A tryptophan sits on one of the helices of this bacterial HTH ArsR-type domain protein, in a site where hydrophobic side chains mix with charged and polar ones. A 63-residue minibinder meets the site with two helices.

Target sequence: MSDSCENLDTYSPLTVTISDTEKRAKIFAALGDPTRLRMIEMLAQQKEMSGSEVASQAGISLALFCHHSKILAEAGLINIRKDGQTKYNSINWNILKECFQRLMQSDLKKQ

Starting binder: SEEKKAALREILKIFMSAKEILKAILKALEKSGKDGEENMKVLREHLKEVEEQIKELREFLSS

Every structure and every change in binding described here comes from computer modelling, and none has been measured. Each round alters the binder and is compared with the template, the best design so far, which stays the same unless a new one is announced.

Q: Leu29, on the binder's first helix, rests against target Ala44 and Trp93. What does L29F do?

A: It brings a large predicted loss, and the binder no longer has a reliable placement. The rigid ring is probably too bulky for this space.

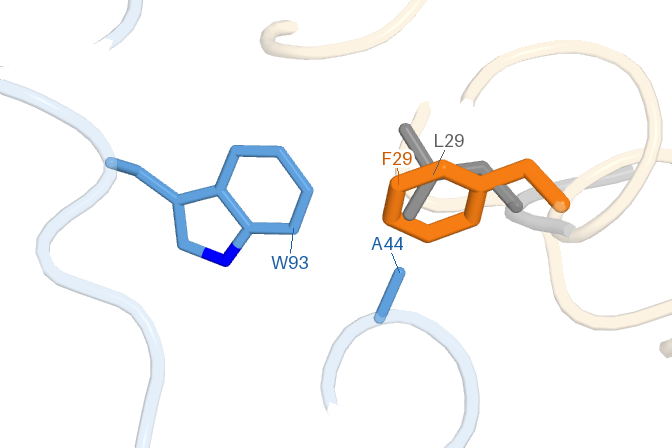
L29F beside target Ala44 and Trp93, with the old side chain gray, the new one orange and target residues blue, as in all the close-ups. Only one of the repeated predictions is pictured each time, with dashes for its possible hydrogen bonds; the text follows the consensus of the predictions, so the two can differ.

Q: His46, on the binder's second helix, hydrogen-bonds to the backbone of target Lys97 and touches Phe100 and Gln101. How does H46Q fare?

A: Predicted binding is improved, and this becomes the template. Glutamine keeps the hydrogen bond and Phe100 but leaves Gln101, while binder Gln53 gains a hydrogen bond to target Lys109. The flexible amide may reach the backbone more comfortably than a ring.

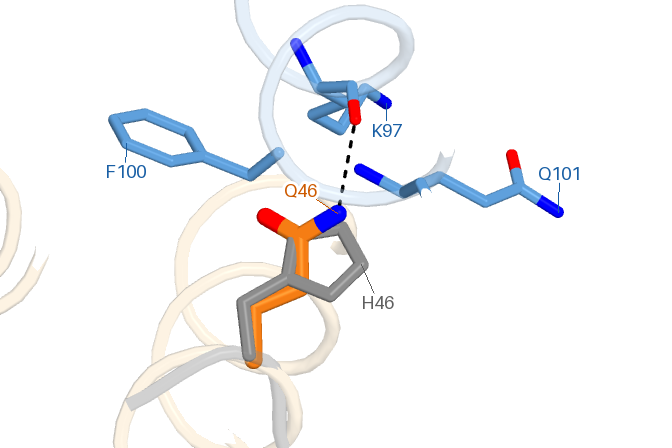
H46Q with target Lys97, Phe100 and Gln101.

Q: Binder Lys34 lies in a loop, with no lasting target contact. What follows from K34Q?

A: The substitution is predicted to be neutral. Glutamine only grazes target Gln45, probably too lightly to matter.

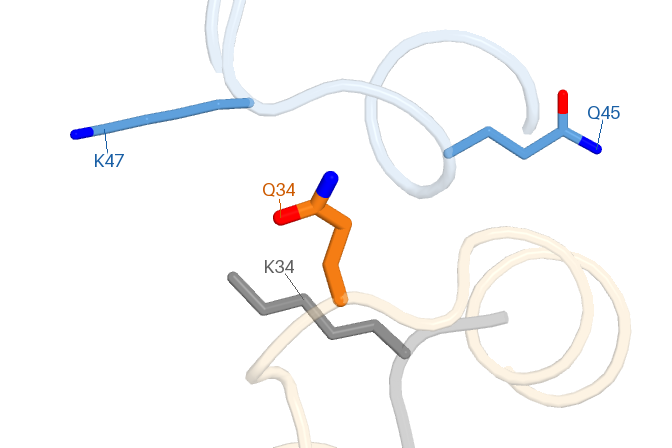
K34Q near target Gln45 and Lys47.

Q: On the first helix, binder Phe15 lies against target Leu103 and Met104. What about F15Q?

A: This design is predicted to bind more weakly. Gln15 keeps only Leu103, and the binder shifts: its Leu8 and Ile11 replace Glu49 and Val50 at target Met104, its Ile14 reaches target Phe28, and its Gln53 loses the hydrogen bond. A polar amide seems a poor cover for this hydrophobic patch.

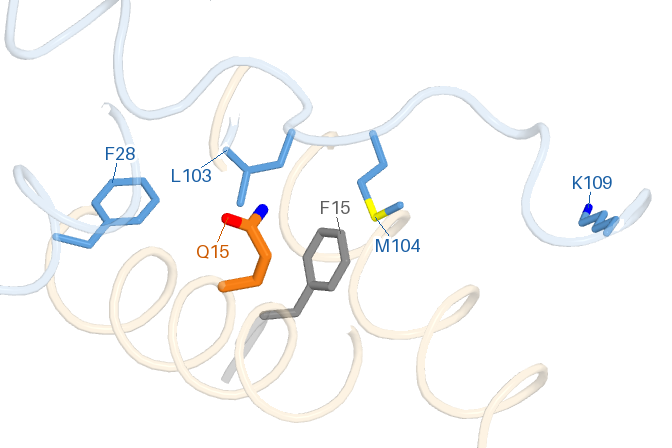
F15Q with target Phe28, Leu103, Met104 and Lys109.

Q: Binder Ala28, further along that helix, sits against target Glu41 and Gln45. What happens with A28L?

A: It is predicted to be strongly deleterious, and no dependable binding arrangement emerges. The helix probably runs too close to the target here to admit leucine.

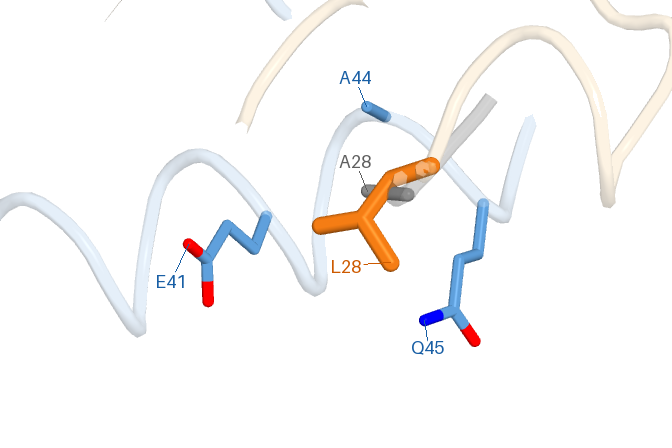
A28L facing target Glu41, Ala44 and Gln45.

Q: Binder Phe15 touches target Leu103 and Met104, and binder Ala24 touches target Leu37 and Glu41. How do F15Y and A24V do together?

A: Predicted binding is reduced. Val24 keeps both partners, but Tyr15 loses Met104, and binder Gln53 loses its hydrogen bond. The echo of F15Q suggests that polarity at position 15 is unwelcome, though valine may share the blame.

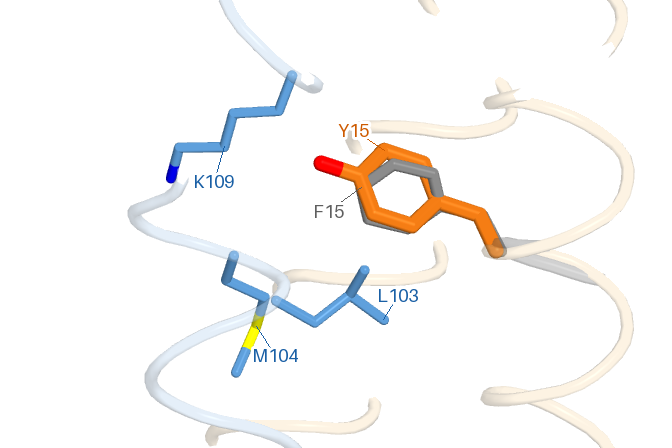
F15Y with target Leu103, Met104 and Lys109.

Q: Lys4, near the start of the binder, just brushes target Gln111. What comes of reversing its charge with K4E?

A: Predicted binding is essentially unchanged. Glutamate finds no regular partner, so this position probably lies outside the working interface.

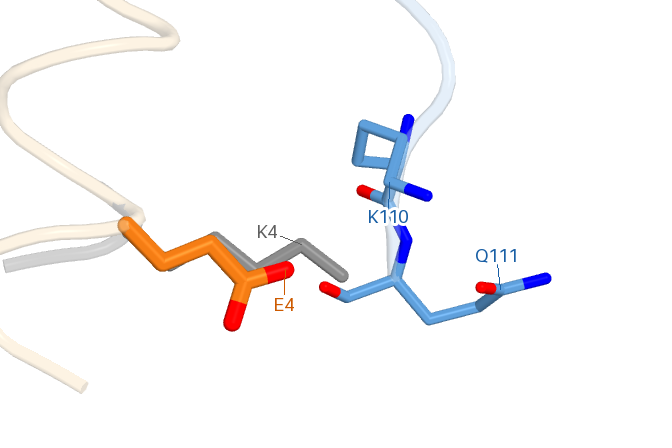
K4E near target Lys110 and Gln111.

Q: Binder Ala24 meets target Leu37 and Glu41, while binder Ile25 nestles among target Ile40, Trp93 and Leu96. What is the effect of A24N with I25F?

A: The pair is predicted to be very harmful, leaving the binder's position uncertain. Phenylalanine may overfill the hollow, or asparagine may crowd its neighbours; the two effects cannot be separated.

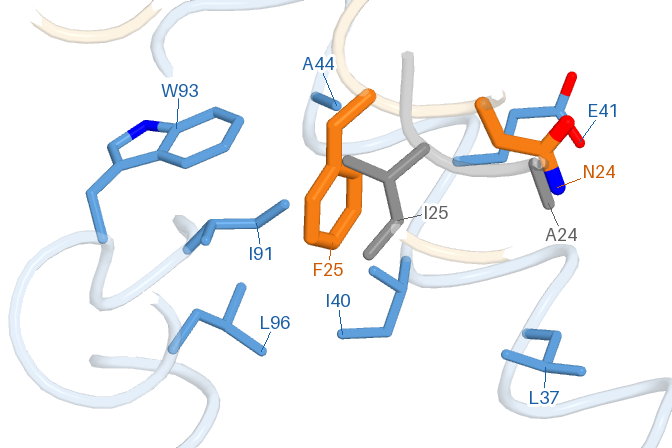
A24N and I25F among target Leu37, Ile40, Glu41, Trp93 and Leu96.

Q: Binder Leu8 skims target Lys109, to which binder Gln53, on the second helix, hydrogen-bonds. What do L8E and Q53D bring?

A: They bring a predicted loss. Glu8 makes no sustained contact, and Asp53 forms a salt bridge with Lys109 but also approaches target Asp107. Repulsion between the aspartates may outweigh the bridge, although L8E could contribute too.

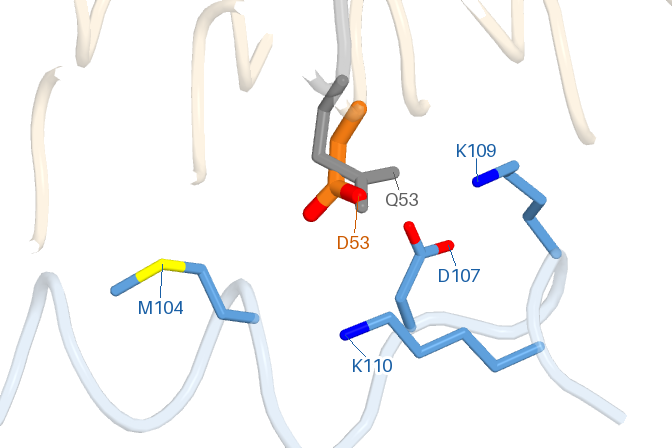
Q53D with target Met104, Asp107, Lys109 and Lys110.

Q: Binder Ala18 and Leu22, a turn apart on the first helix, both touch target Phe100, and Ala18 also touches target Phe28. What about A18M with L22F?

A: Predicted binding is sharply reduced, and the model finds no convincing fit. Both side chains grow, and either could push the helix off Phe100.

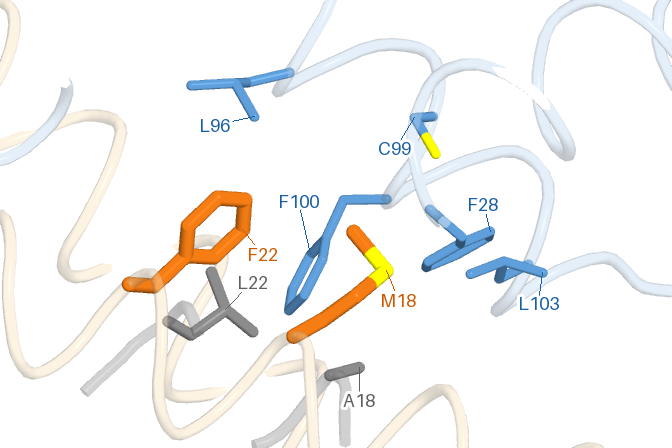
A18M and L22F around target Phe28, Leu96, Phe100 and Leu103.

Q: Binder Ile14, on the first helix, leans on target Leu103. Where does I14E lead?

A: It leads to a large predicted gain and a new template. Glutamate retains Leu103, reaches target Phe28 and forms a salt bridge with target Arg24, though binder Ala18 loses Phe28. Its carbon stem apparently preserves the packing while its charged tip pairs with the arginine.

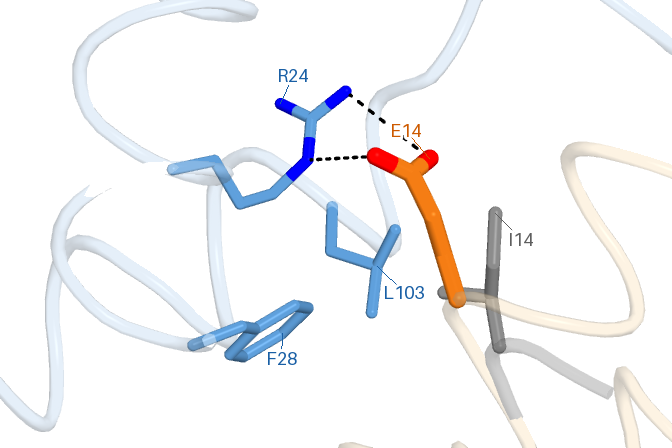
I14E with target Arg24, Phe28 and Leu103.

Q: Binder Phe15 covers target Leu103 and Met104, and binder Leu22 contacts target Phe100. How do F15I and L22Q fare?

A: The design is predicted to bind far more weakly, with no trustworthy placement. Isoleucine has less reach than phenylalanine, and glutamine is more polar than leucine, so either might weaken the hydrophobic core.

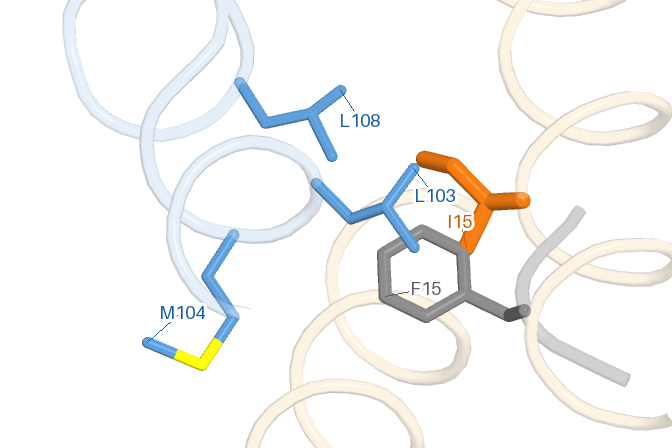
F15I beside target Leu103, Met104 and Leu108.

Q: On the second helix, binder Val42 lies along target Lys97. What does V42T do?

A: It is predicted to be harmless, but no help. Threonine keeps the contact, probably because it is shaped like valine. Binder Asn39 and Gln53 gain packing against target Lys97 and Lys109, respectively.

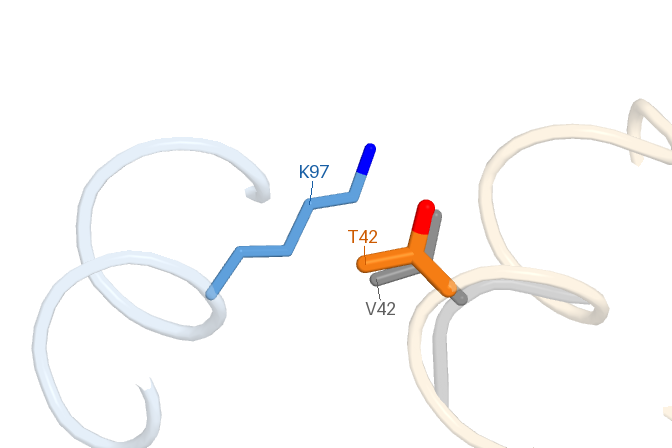
V42T next to target Lys97.

Q: On the first helix, binder Ser17 hardly reaches target Phe28, and binder Glu20 has no regular partner. What follows from S17M with E20H?

A: The pair is predicted to be beneficial and is carried into the template. Met17 settles against Phe28, His20 meets target Leu37, and binder Ala24 regains contact with target Glu41. Wider coverage of hydrophobic surface is the likely reason, though neither substitution is tested alone.

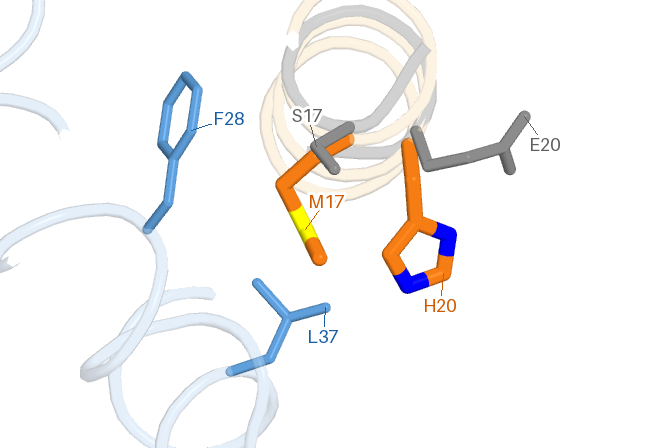
S17M and E20H with target Phe28 and Leu37.

Q: Binder Ser32, late in the first helix, touches target Gln45, and binder Val42 touches target Lys97. What if S32G and V42T are combined?

A: Predicted binding stays about level. Thr42 holds Lys97, as does binder Asn39 with added packing. Gly32 nearly loses Gln45, but binder Lys31 now meets it, perhaps compensating.

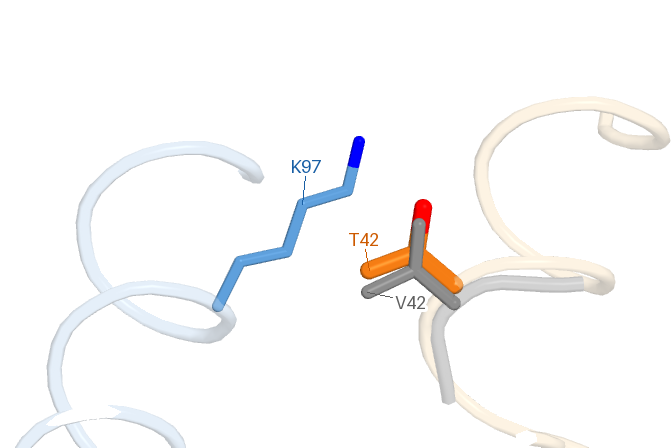
V42T alongside target Lys97.

Q: Binder Ile11, on the first helix, has no persistent target contact. How does I11R turn out?

A: There is neither a predicted gain nor a loss. Arginine hydrogen-bonds to target Ser106 and the Leu103 backbone and rests on Leu108, but it also nears target Arg24. Repulsion may cancel the new interactions.

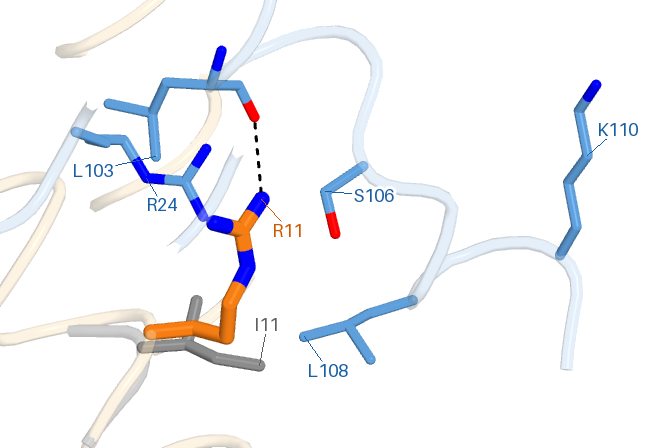
I11R among target Arg24, Leu103, Ser106 and Leu108.

Q: In the current template, the binder's loop residue Lys34 hydrogen-bonds to the backbone of target Ala44. What does K34S change?

A: It is predicted to be neutral, although serine loses the bond. As with K34Q, this suggests that the lysine contributes little.

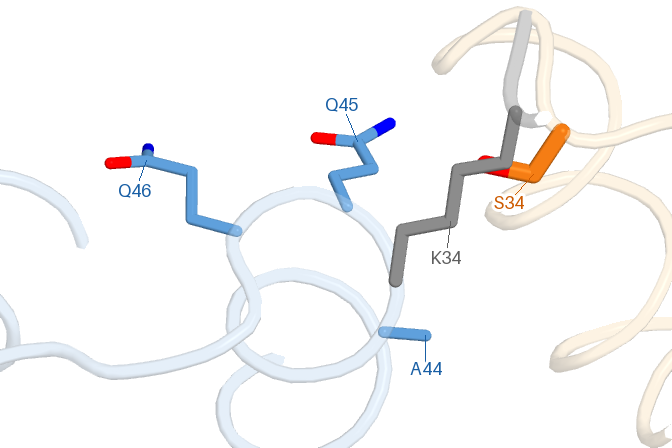
K34S near target Ala44, Gln45 and Gln46.

Q: Binder Ser32 rests against target Gln45. What does S32G do alone?

A: Predicted binding is about the same. Glycine scarcely reaches Gln45, while binder Lys31 and Asn39 again gain packing against target Gln45 and Lys97. The serine appears dispensable.

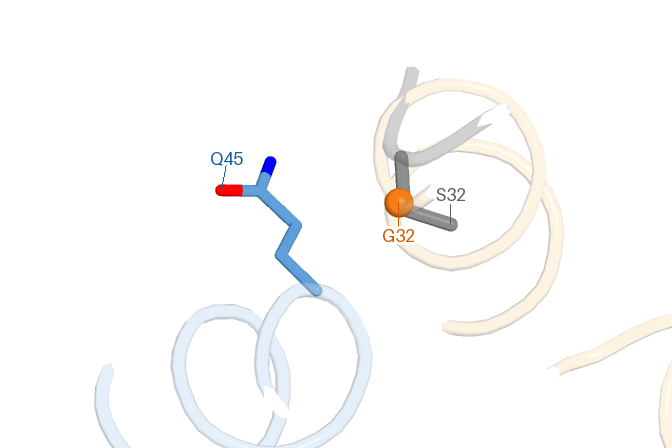
S32G beside target Gln45.

The best design overall carries H46Q, I14E, S17M and E20H. It is predicted to bind much more tightly than the starting binder, and its interface is modelled with confidence.

Final binder: SEEKKAALREILKEFMMAKHILKAILKALEKSGKDGEENMKVLREQLKEVEEQIKELREFLSS

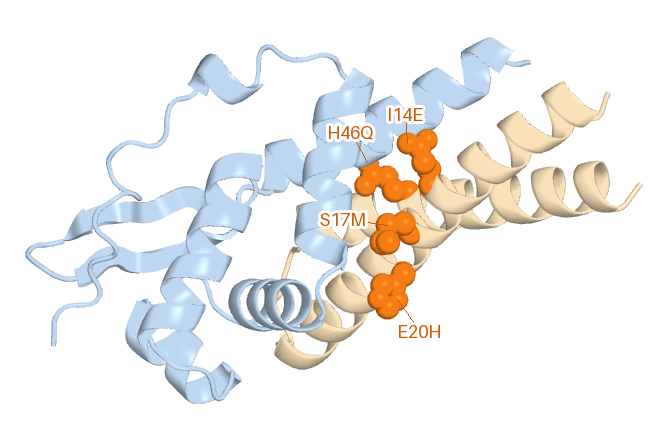
The final complex, with the target pale blue, the binder pale orange and side chains that differ from the start as orange spheres.

For this target, the predictions favor a closely fitted hydrophobic stripe on the binder's first helix: Phe15 on target Leu103 and Met104, Ala18, Ile21 and Leu22 around target Phe100, and Ile25 and Leu29 against target Trp93. Binder position 28 does best kept small. Support for positions 18, 22 and 25 comes from paired substitutions, and Ile21 is never varied.

Around that core, they favor glutamate at binder position 14 to pair with target Arg24, glutamine at 46 to reach the target Lys97 backbone, and Met17 with His20 to cover target Phe28 and Leu37. Binder positions 4, 11, 32, 34 and 42 tolerate the substitutions tried. The predictions argue against extra bulk in the core, polar groups at position 15 and, more tentatively, placing a charge beside a like charge on the target.